Engineer: The target is an integrase SAM-like N-terminal domain-containing protein from Balneolaceae, possibly just one domain of it. The site is a mostly helical patch with an adjoining loop.

The target sequence is MNRTLILSKLRVELRRKQSDYLTEKLILNWVTQFLDELSISHSSQIRSWQKEYFMSKLNNGNLYSRDELLQARSSLLFLFDKVLGKGIGIELNPARDEYEAAPGVFRVTG

The starting design, a 77-residue minibinder, is QADEVIEAFKRLFMILGEEMIKAQKELRRLEASGASPREPRRLRRQIRRLERMLDRLERAMERYKRRVRRRRRRRSQ

Computed backbone of the complex, before any changes:
Amino acid sequence: MNRTLILSKLRVELRRKQSDYLTEKLILNWVTQFLDELSISHSSQIRSWQKEYFMSKLNNGNLYSRDELLQARSSLLFLFDKVLGKGIGIELNPARDEYEAAPGVFRVTG
Amino acid sequence: QADEVIEAFKRLFMILGEEMIKAQKELRRLEASGASPREPRRLRRQIRRLERMLDRLERAMERYKRRVRRRRRRRSQ
Repeated sequence: MNRTLILSKLRVELRRKQSDYLTEKLILNWVTQFLDELSISHSSQIRSWQKEYFMSKLNNGNLYSRDELLQARSSLLFLFDKVLGKGIGIELNPARDEYEAAPGVFRVTG
Repeated sequence: QADEVIEAFKRLFMILGEEMIKAQKELRRLEASGASPREPRRLRRQIRRLERMLDRLERAMERYKRRVRRRRRRRSQ
């Protein structure tokens, strides 16, 4: 799915949820900002870690209220769950099938 | 305290995410210039390593959150 198709499918799913115009505009703005910040042009480039990076960057800037940060996170979860399906986030759910990370998980030499 | 551990995870996401974005930008630049095939290959390997580290970091954070939730449930009884 290219960027245009991602945003189009997002609008369709929001209308199926019966979202109002202002809510739709808000979610589209957050998702657009996410795609732009991470230079995403195709859904194959989307990974679950990008969500955590984007949210950490928003929070670190101290520019947004708690409610705005919750709105941004909800918008990304809607993108991942309803637009992208479960393929990217669910396929990368290894928590049950992998060993717990050792304290050295923060080392990049891995 | 639990907040300190979560904040450490967030900082690591920032560091590794920025390194990944830098590497991806450099790869696009090298591919556009038609430079030596060795440098793009090294950079692609680095990007794959960074992706694995970021995935592991996310899983580690989620495991920590589940442990904290279990401890709070035990203490609230």

Analyst: All the structures and outcomes here are computed, and none is a laboratory measurement. Each mutant carries its swaps on the best binder so far, the template, and is compared with it.

Engineer: What does E58->R do? On binder helix 2, E58 hydrogen-bonds to target S48 and sits near the like-charged target E52.

Analyst: Predicted affinity is about the same, so the template stays. The binder shifts, and arginine only grazes target S48. Relief from repulsion may offset the lost hydrogen bond.

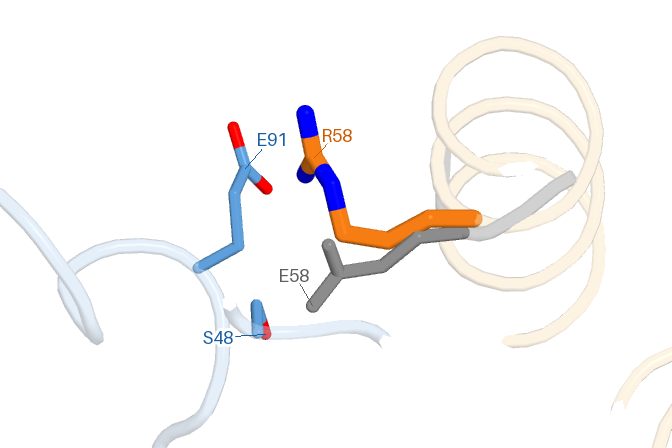
E58->R near target S48 and E91, with the old binder laid onto the new pose, the old side chain gray, the new one orange and target residues blue. Each close-up shows one of several predicted models, with close polar atoms joined by dashes; the text goes by what most predictions agree on, which may be fewer bonds.

Engineer: And F13->K? On binder helix 1, F13 lies against target E52.

Analyst: The modelled interaction gets much weaker, and F13 stays. The binder has no reliable placement, which suggests that the ring supplies packing that a flexible lysine cannot replace, even beside an acid.

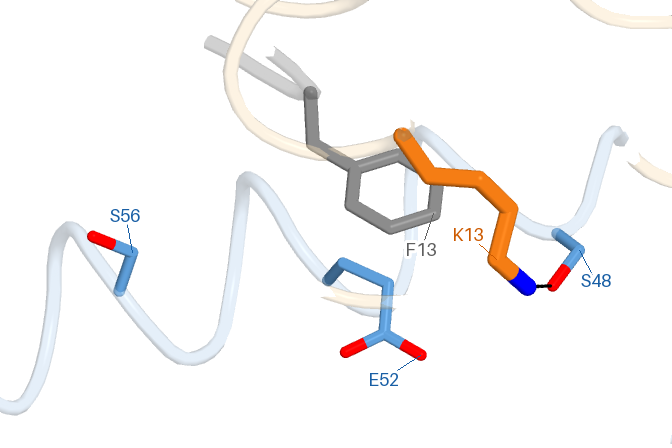
F13->K with target S48, E52 and S56.

Engineer: Next door, M14 rests on target Y53, S56 and K57. What about M14->L?

Analyst: Predicted affinity is much higher, and this becomes the template. In a shifted pose, leucine keeps those partners and adds target N60. Its branched, less flexible side chain probably fits this stretch of helix more snugly.

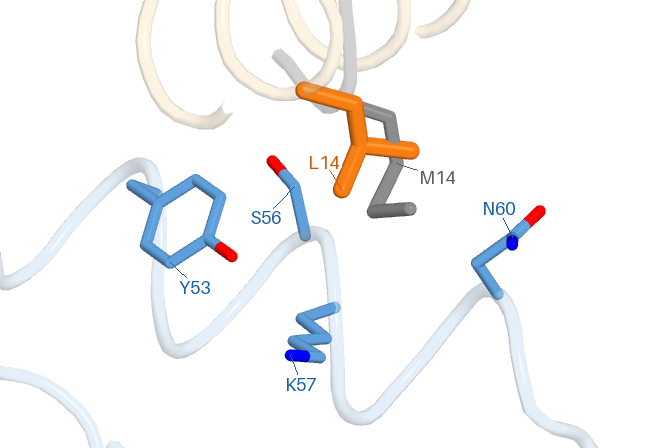
M14->L with target Y53, S56, K57 and N60.

Engineer: How does E51->D/E62->D fare? On helix 2, E51 forms a salt bridge with target R47, while E62 lies near target E52.

Analyst: The modelled interaction gets stronger, and both swaps carry forward. The pose adjusts, with D51 keeping the bridge and adding a hydrogen bond to target W49, while D62 has no lasting contact. The new bond, reduced repulsion or both could be responsible.

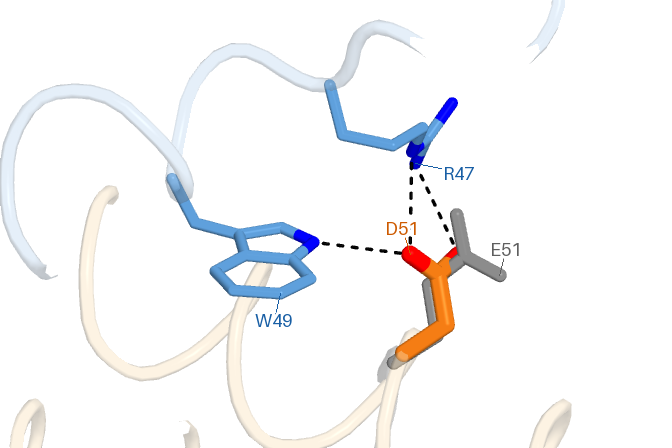
E51->D with target R47 and W49.

Engineer: What about I21->V/E58->K? I21, on helix 1, touches target Y53. E58 now hydrogen-bonds to target S48 and the W49 backbone, pairs with target K51 and lies against target E52.

Analyst: Predicted affinity hardly moves, so neither is kept. Valine still meets target Y53, and binder F13 gains target W49. K58 bridges to target E52 but approaches the positive target K51 and R73, plausibly an even trade.

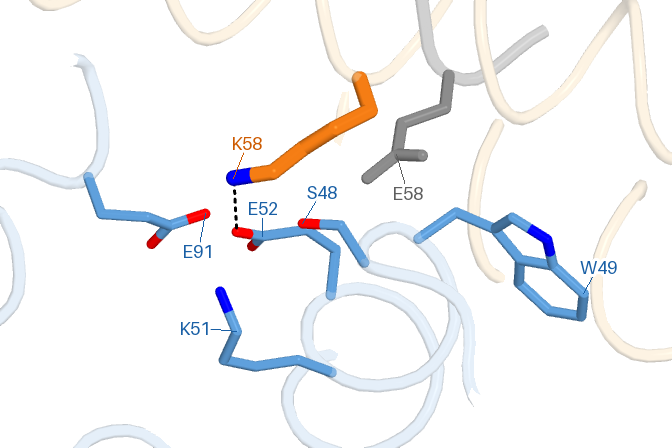
E58->K with target S48, W49, K51, E52 and E91.

Engineer: And E58->K alone, replacing that same network around target S48?

Analyst: The modelled interaction is essentially unchanged, as is the template. Lysine again pairs with target E52 near target K51 and R73. With both charges on this patch, either sign seems to meet attraction and repulsion together.

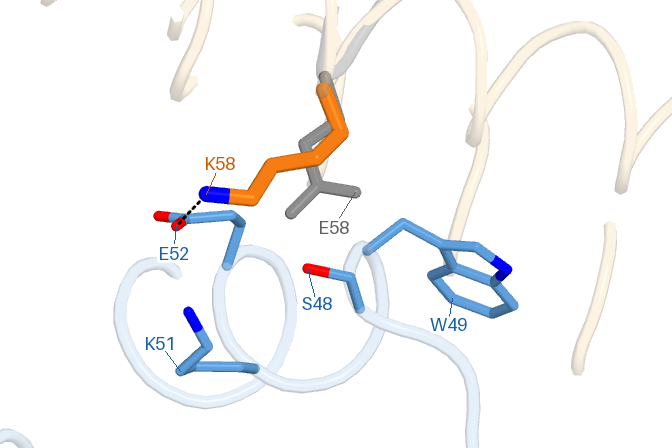
E58->K with target S48, W49, K51 and E52.

Engineer: Take L14->D/L54->F. L14 sits among target Y53, S56, K57 and N60, and L54, on helix 2, leans on target W49.

Analyst: Predicted affinity is far lower, and both are dropped. No dependable pose emerges. Stripping water from an aspartate in a packed position is probably costly, though the bulkier phenylalanine may contribute too.

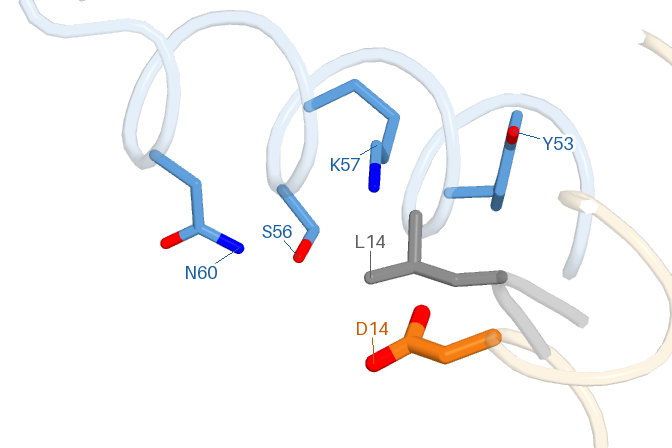
L14->D with target Y53, S56, K57 and N60.

Engineer: What does D3->M do? D3 is in a loop at the binder's start, without a regular target partner.

Analyst: It leaves predicted affinity about level and is not kept. The pose moves and methionine brushes target D97, apparently too lightly to matter.

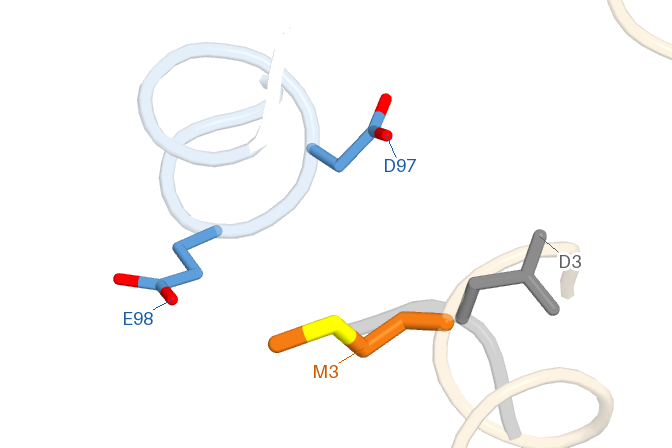
D3->M near target D97 and E98, with the old binder overlaid on the new pose.

Engineer: How about L14->I/D51->P? L14 contacts the target helix from Y53 to N60, and D51 bonds to target R47 and W49.

Analyst: The modelled interaction gets weaker, so the template stands. Isoleucine loses target Y53, while proline gives up both polar bonds and only skims target W49. Proline can also distort a helix, so either swap could account for the loss.

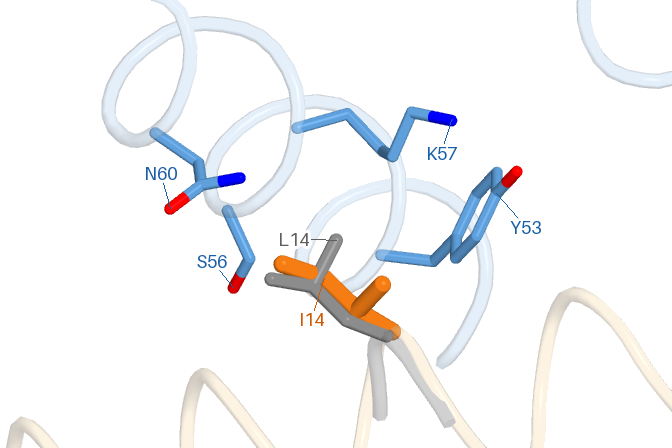
L14->I with target Y53, S56, K57 and N60.

Engineer: And K10->Q/D51->Y? K10, on helix 1, grazes target S56 and N59, while D51 has its links to target R47 and W49.

Analyst: Predicted affinity is lower, and neither carries forward. Q10 rests on target S56 and hydrogen-bonds to target N59. Y51 lies against target R47 and W49 without the polar bonds, and in the shifted pose binder E58 loses its bond to the target backbone. Those losses may outweigh the added packing.

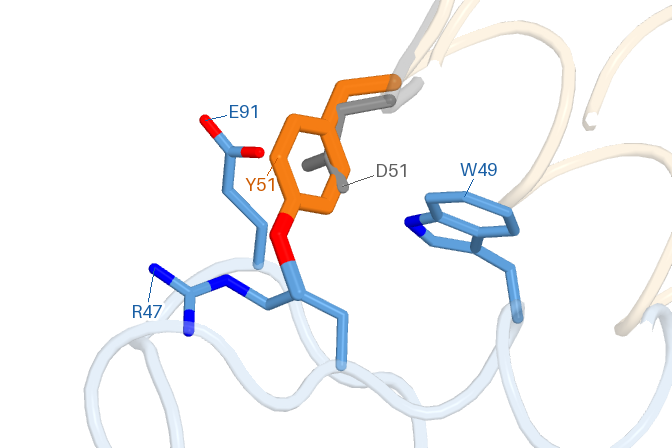
D51->Y near target R47, W49 and E91, with the old binder overlaid on the new pose.

Engineer: What of D51->N/E58->R? Between them, these acids bond to target R47, S48, W49 and K51.

Analyst: The modelled interaction gets far weaker, and both acids stay. N51 keeps the hydrogen bond to target W49 but no salt bridge, and R58 merely rests on target S48. E58->R made little difference in the starting design, so the cost may come from N51 or from removing both acids in this pose.

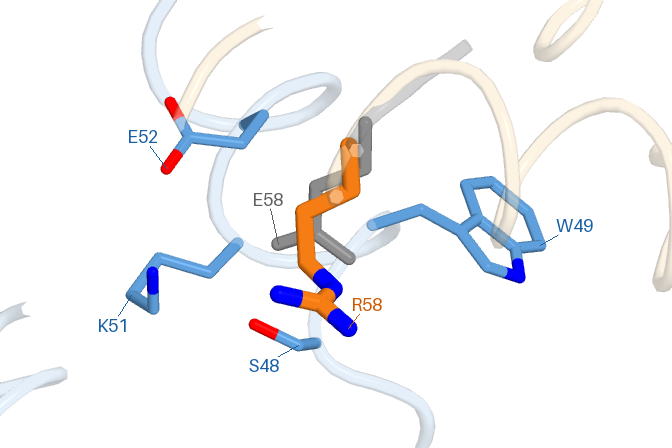
E58->R with target S48, W49, K51 and E52.

Engineer: What happens with L14->N, where leucine meets target Y53, S56, K57 and N60?

Analyst: Predicted affinity is much lower, so leucine remains. The binder finds no convincing pose. Asparagine is uncharged and close to leucine in size, which points to a need for nonpolar surface here.

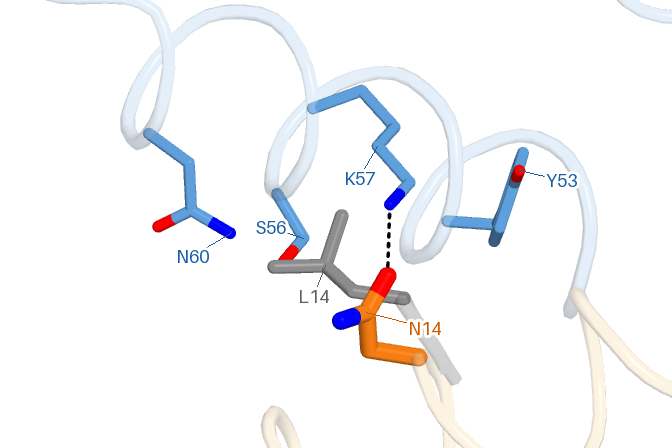
L14->N with target Y53, S56, K57 and N60.

Engineer: Consider M20->L/R72->S. M20, on helix 1, touches target W49, and R72, on helix 2, has no stable target contact.

Analyst: The modelled interaction gets weaker, and the mutant is set aside. L20 still touches target W49 and S72 stays free, but the binder moves. Its D51 and E58 lose their hydrogen bonds, which new links from E58 to target R47 and from binder K65 to the target I90 backbone apparently cannot replace.

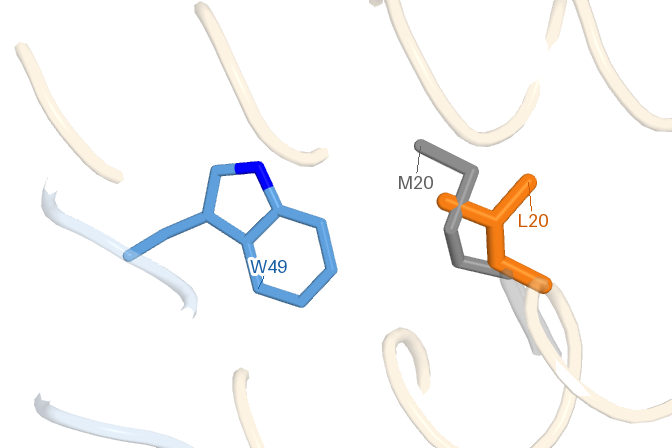
M20->L with target W49.

Engineer: And K10->H/E18->M? K10 skims target S56 and N59. E18, also on helix 1, hydrogen-bonds to target Y53 and bridges to target K57.

Analyst: There is little change in predicted affinity, so the template holds. In a shifted pose, H10 settles against both partners and hydrogen-bonds to target S56, while M18 keeps only packing with target Y53. A gain at one position may balance a loss at the other.

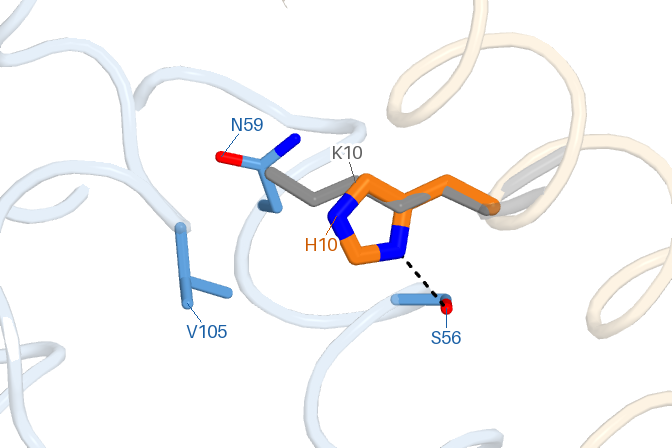
K10->H near target S56, N59 and V105, with the old binder overlaid on the new pose.

Engineer: How does L54->F/E58->K fare? L54 leans on target W49, beside the bonds E58 makes to target S48, W49 and K51.

Analyst: The modelled interaction gets much weaker, and both are discarded. F54 still meets target W49, but the pose changes and K58 touches only target E52. Binder E18 loses its salt bridge, D51 its hydrogen bond and M61 its packing. Since E58->K alone is neutral, the large ring is the likely cause, at least in this pairing.

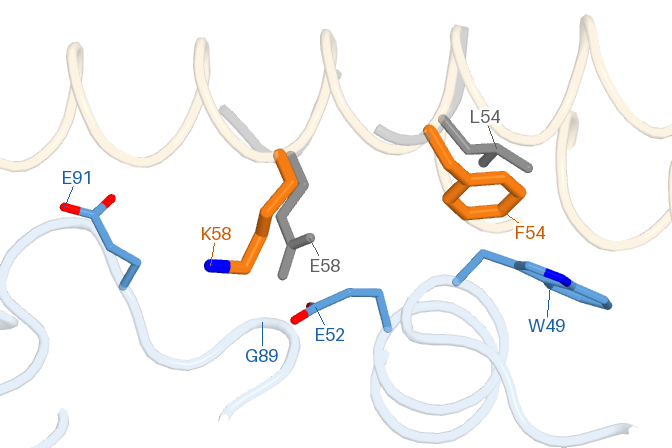
L54->F/E58->K near target W49, E52, G89 and E91, with the old binder overlaid on the new pose.

Engineer: What about E18->I/I21->F? Both original residues touch target Y53, and E18 also pairs with target K57.

Analyst: Predicted affinity is lower, leaving the template as it is. The binder shifts, I18 scarcely reaches target Y53, and F21 just brushes target S39. Loosening both holds on the tyrosine, along with the salt bridge, probably explains it.

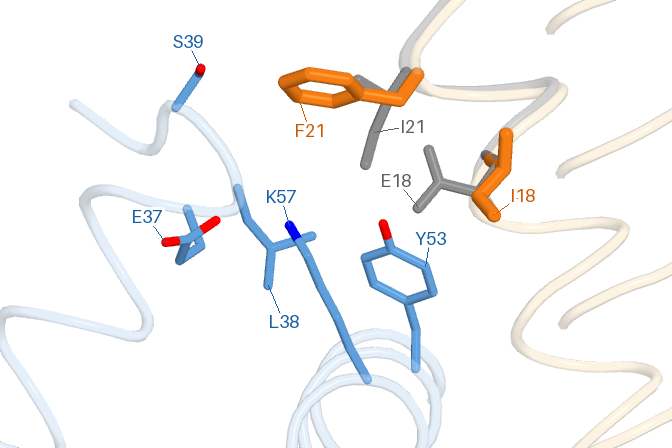
E18->I/I21->F with target E37, L38, S39, Y53 and K57.

Engineer: And Q24->K/L54->G? Q24, on helix 1, has no consistent target partner, and L54 rests on target W49.

Analyst: The modelled interaction gets stronger, making this the template. K24 hydrogen-bonds to the backbone of target L38. G54 hardly meets target W49, but binder F13 and L16 now lie against that ring, while D51 loses its salt bridge. The new bond may help, or glycine may make room for the tryptophan; this mutant cannot separate the two.

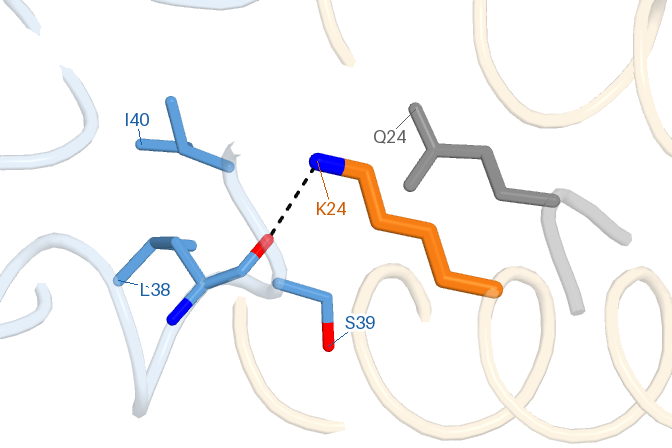
Q24->K with target L38, S39 and I40.

Engineer: What does F13->I/G54->T do? F13 now contacts target W49 and E52, and G54 grazes target W49.

Analyst: Predicted affinity is far lower, so neither is kept. In a shifted pose, I13 touches target E52 and Y53, and T54 meets target W49. Binder D51 regains its bridge, but positions 13 and 16 lose the tryptophan. Removing the aromatic ring, refilling position 54 or both may disrupt that packing.

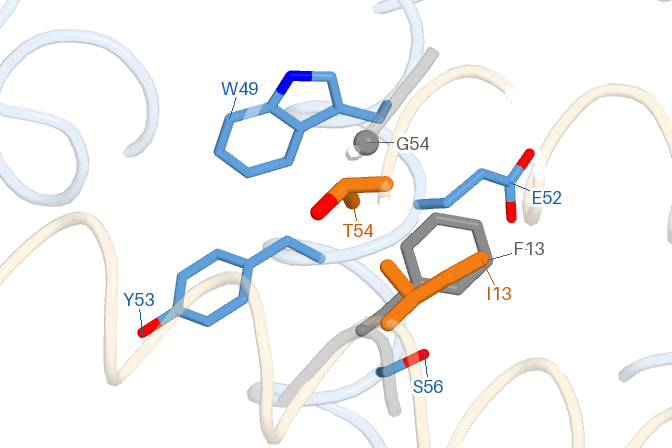
F13->I/G54->T with target W49, E52, Y53 and S56.

Engineer: Which design comes out best overall?

Analyst: The one carrying M14->L/Q24->K/E51->D/L54->G/E62->D. Its predicted affinity is much higher than the starting design's, and its interface is modelled with confidence.

Its sequence is QADEVIEAFKRLFLILGEEMIKAKKELRRLEASGASPREPRRLRRQIRRLDRMGDRLERAMDRYKRRVRRRRRRRSQ

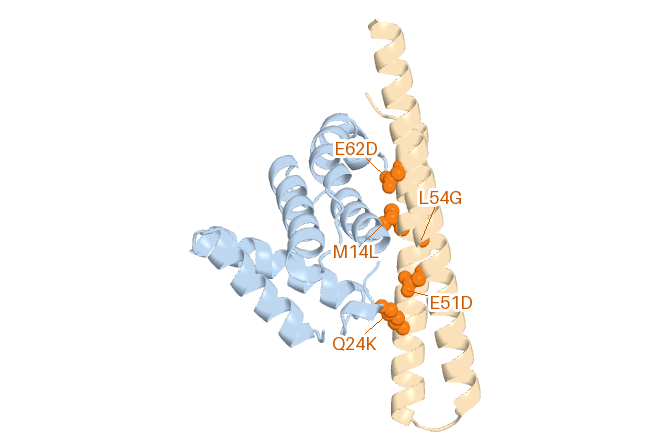
The final complex, with the target pale blue, the binder pale orange and side chains that differ from the start as orange spheres.

Engineer: So what does this target want from a binder?

Analyst: The predictions favor nonpolar packing around target W49 and Y53. Leucine at binder position 14 has the clearest support, fitting against target Y53, S56, K57 and N60. Binder F13, L16 and M20 gather around target W49, while binder I21 and E18 hold target Y53.

Polar contacts surround that core. The favored design has aspartate at binder position 51, hydrogen-bonding to target W49 and Q50, with binder D55 supplying the salt bridge to target R47. Binder K24, reaching the target backbone, is favored together with G54, just as D62 is supported only together with D51. Position 58 tolerates either charge when changed alone.

The predictions argue against lysine at binder position 13, a polar residue at 14 and a large ring at 54. They also disfavor removing the acids at 51 and 58 together, or giving up both holds on target Y53 from 18 and 21.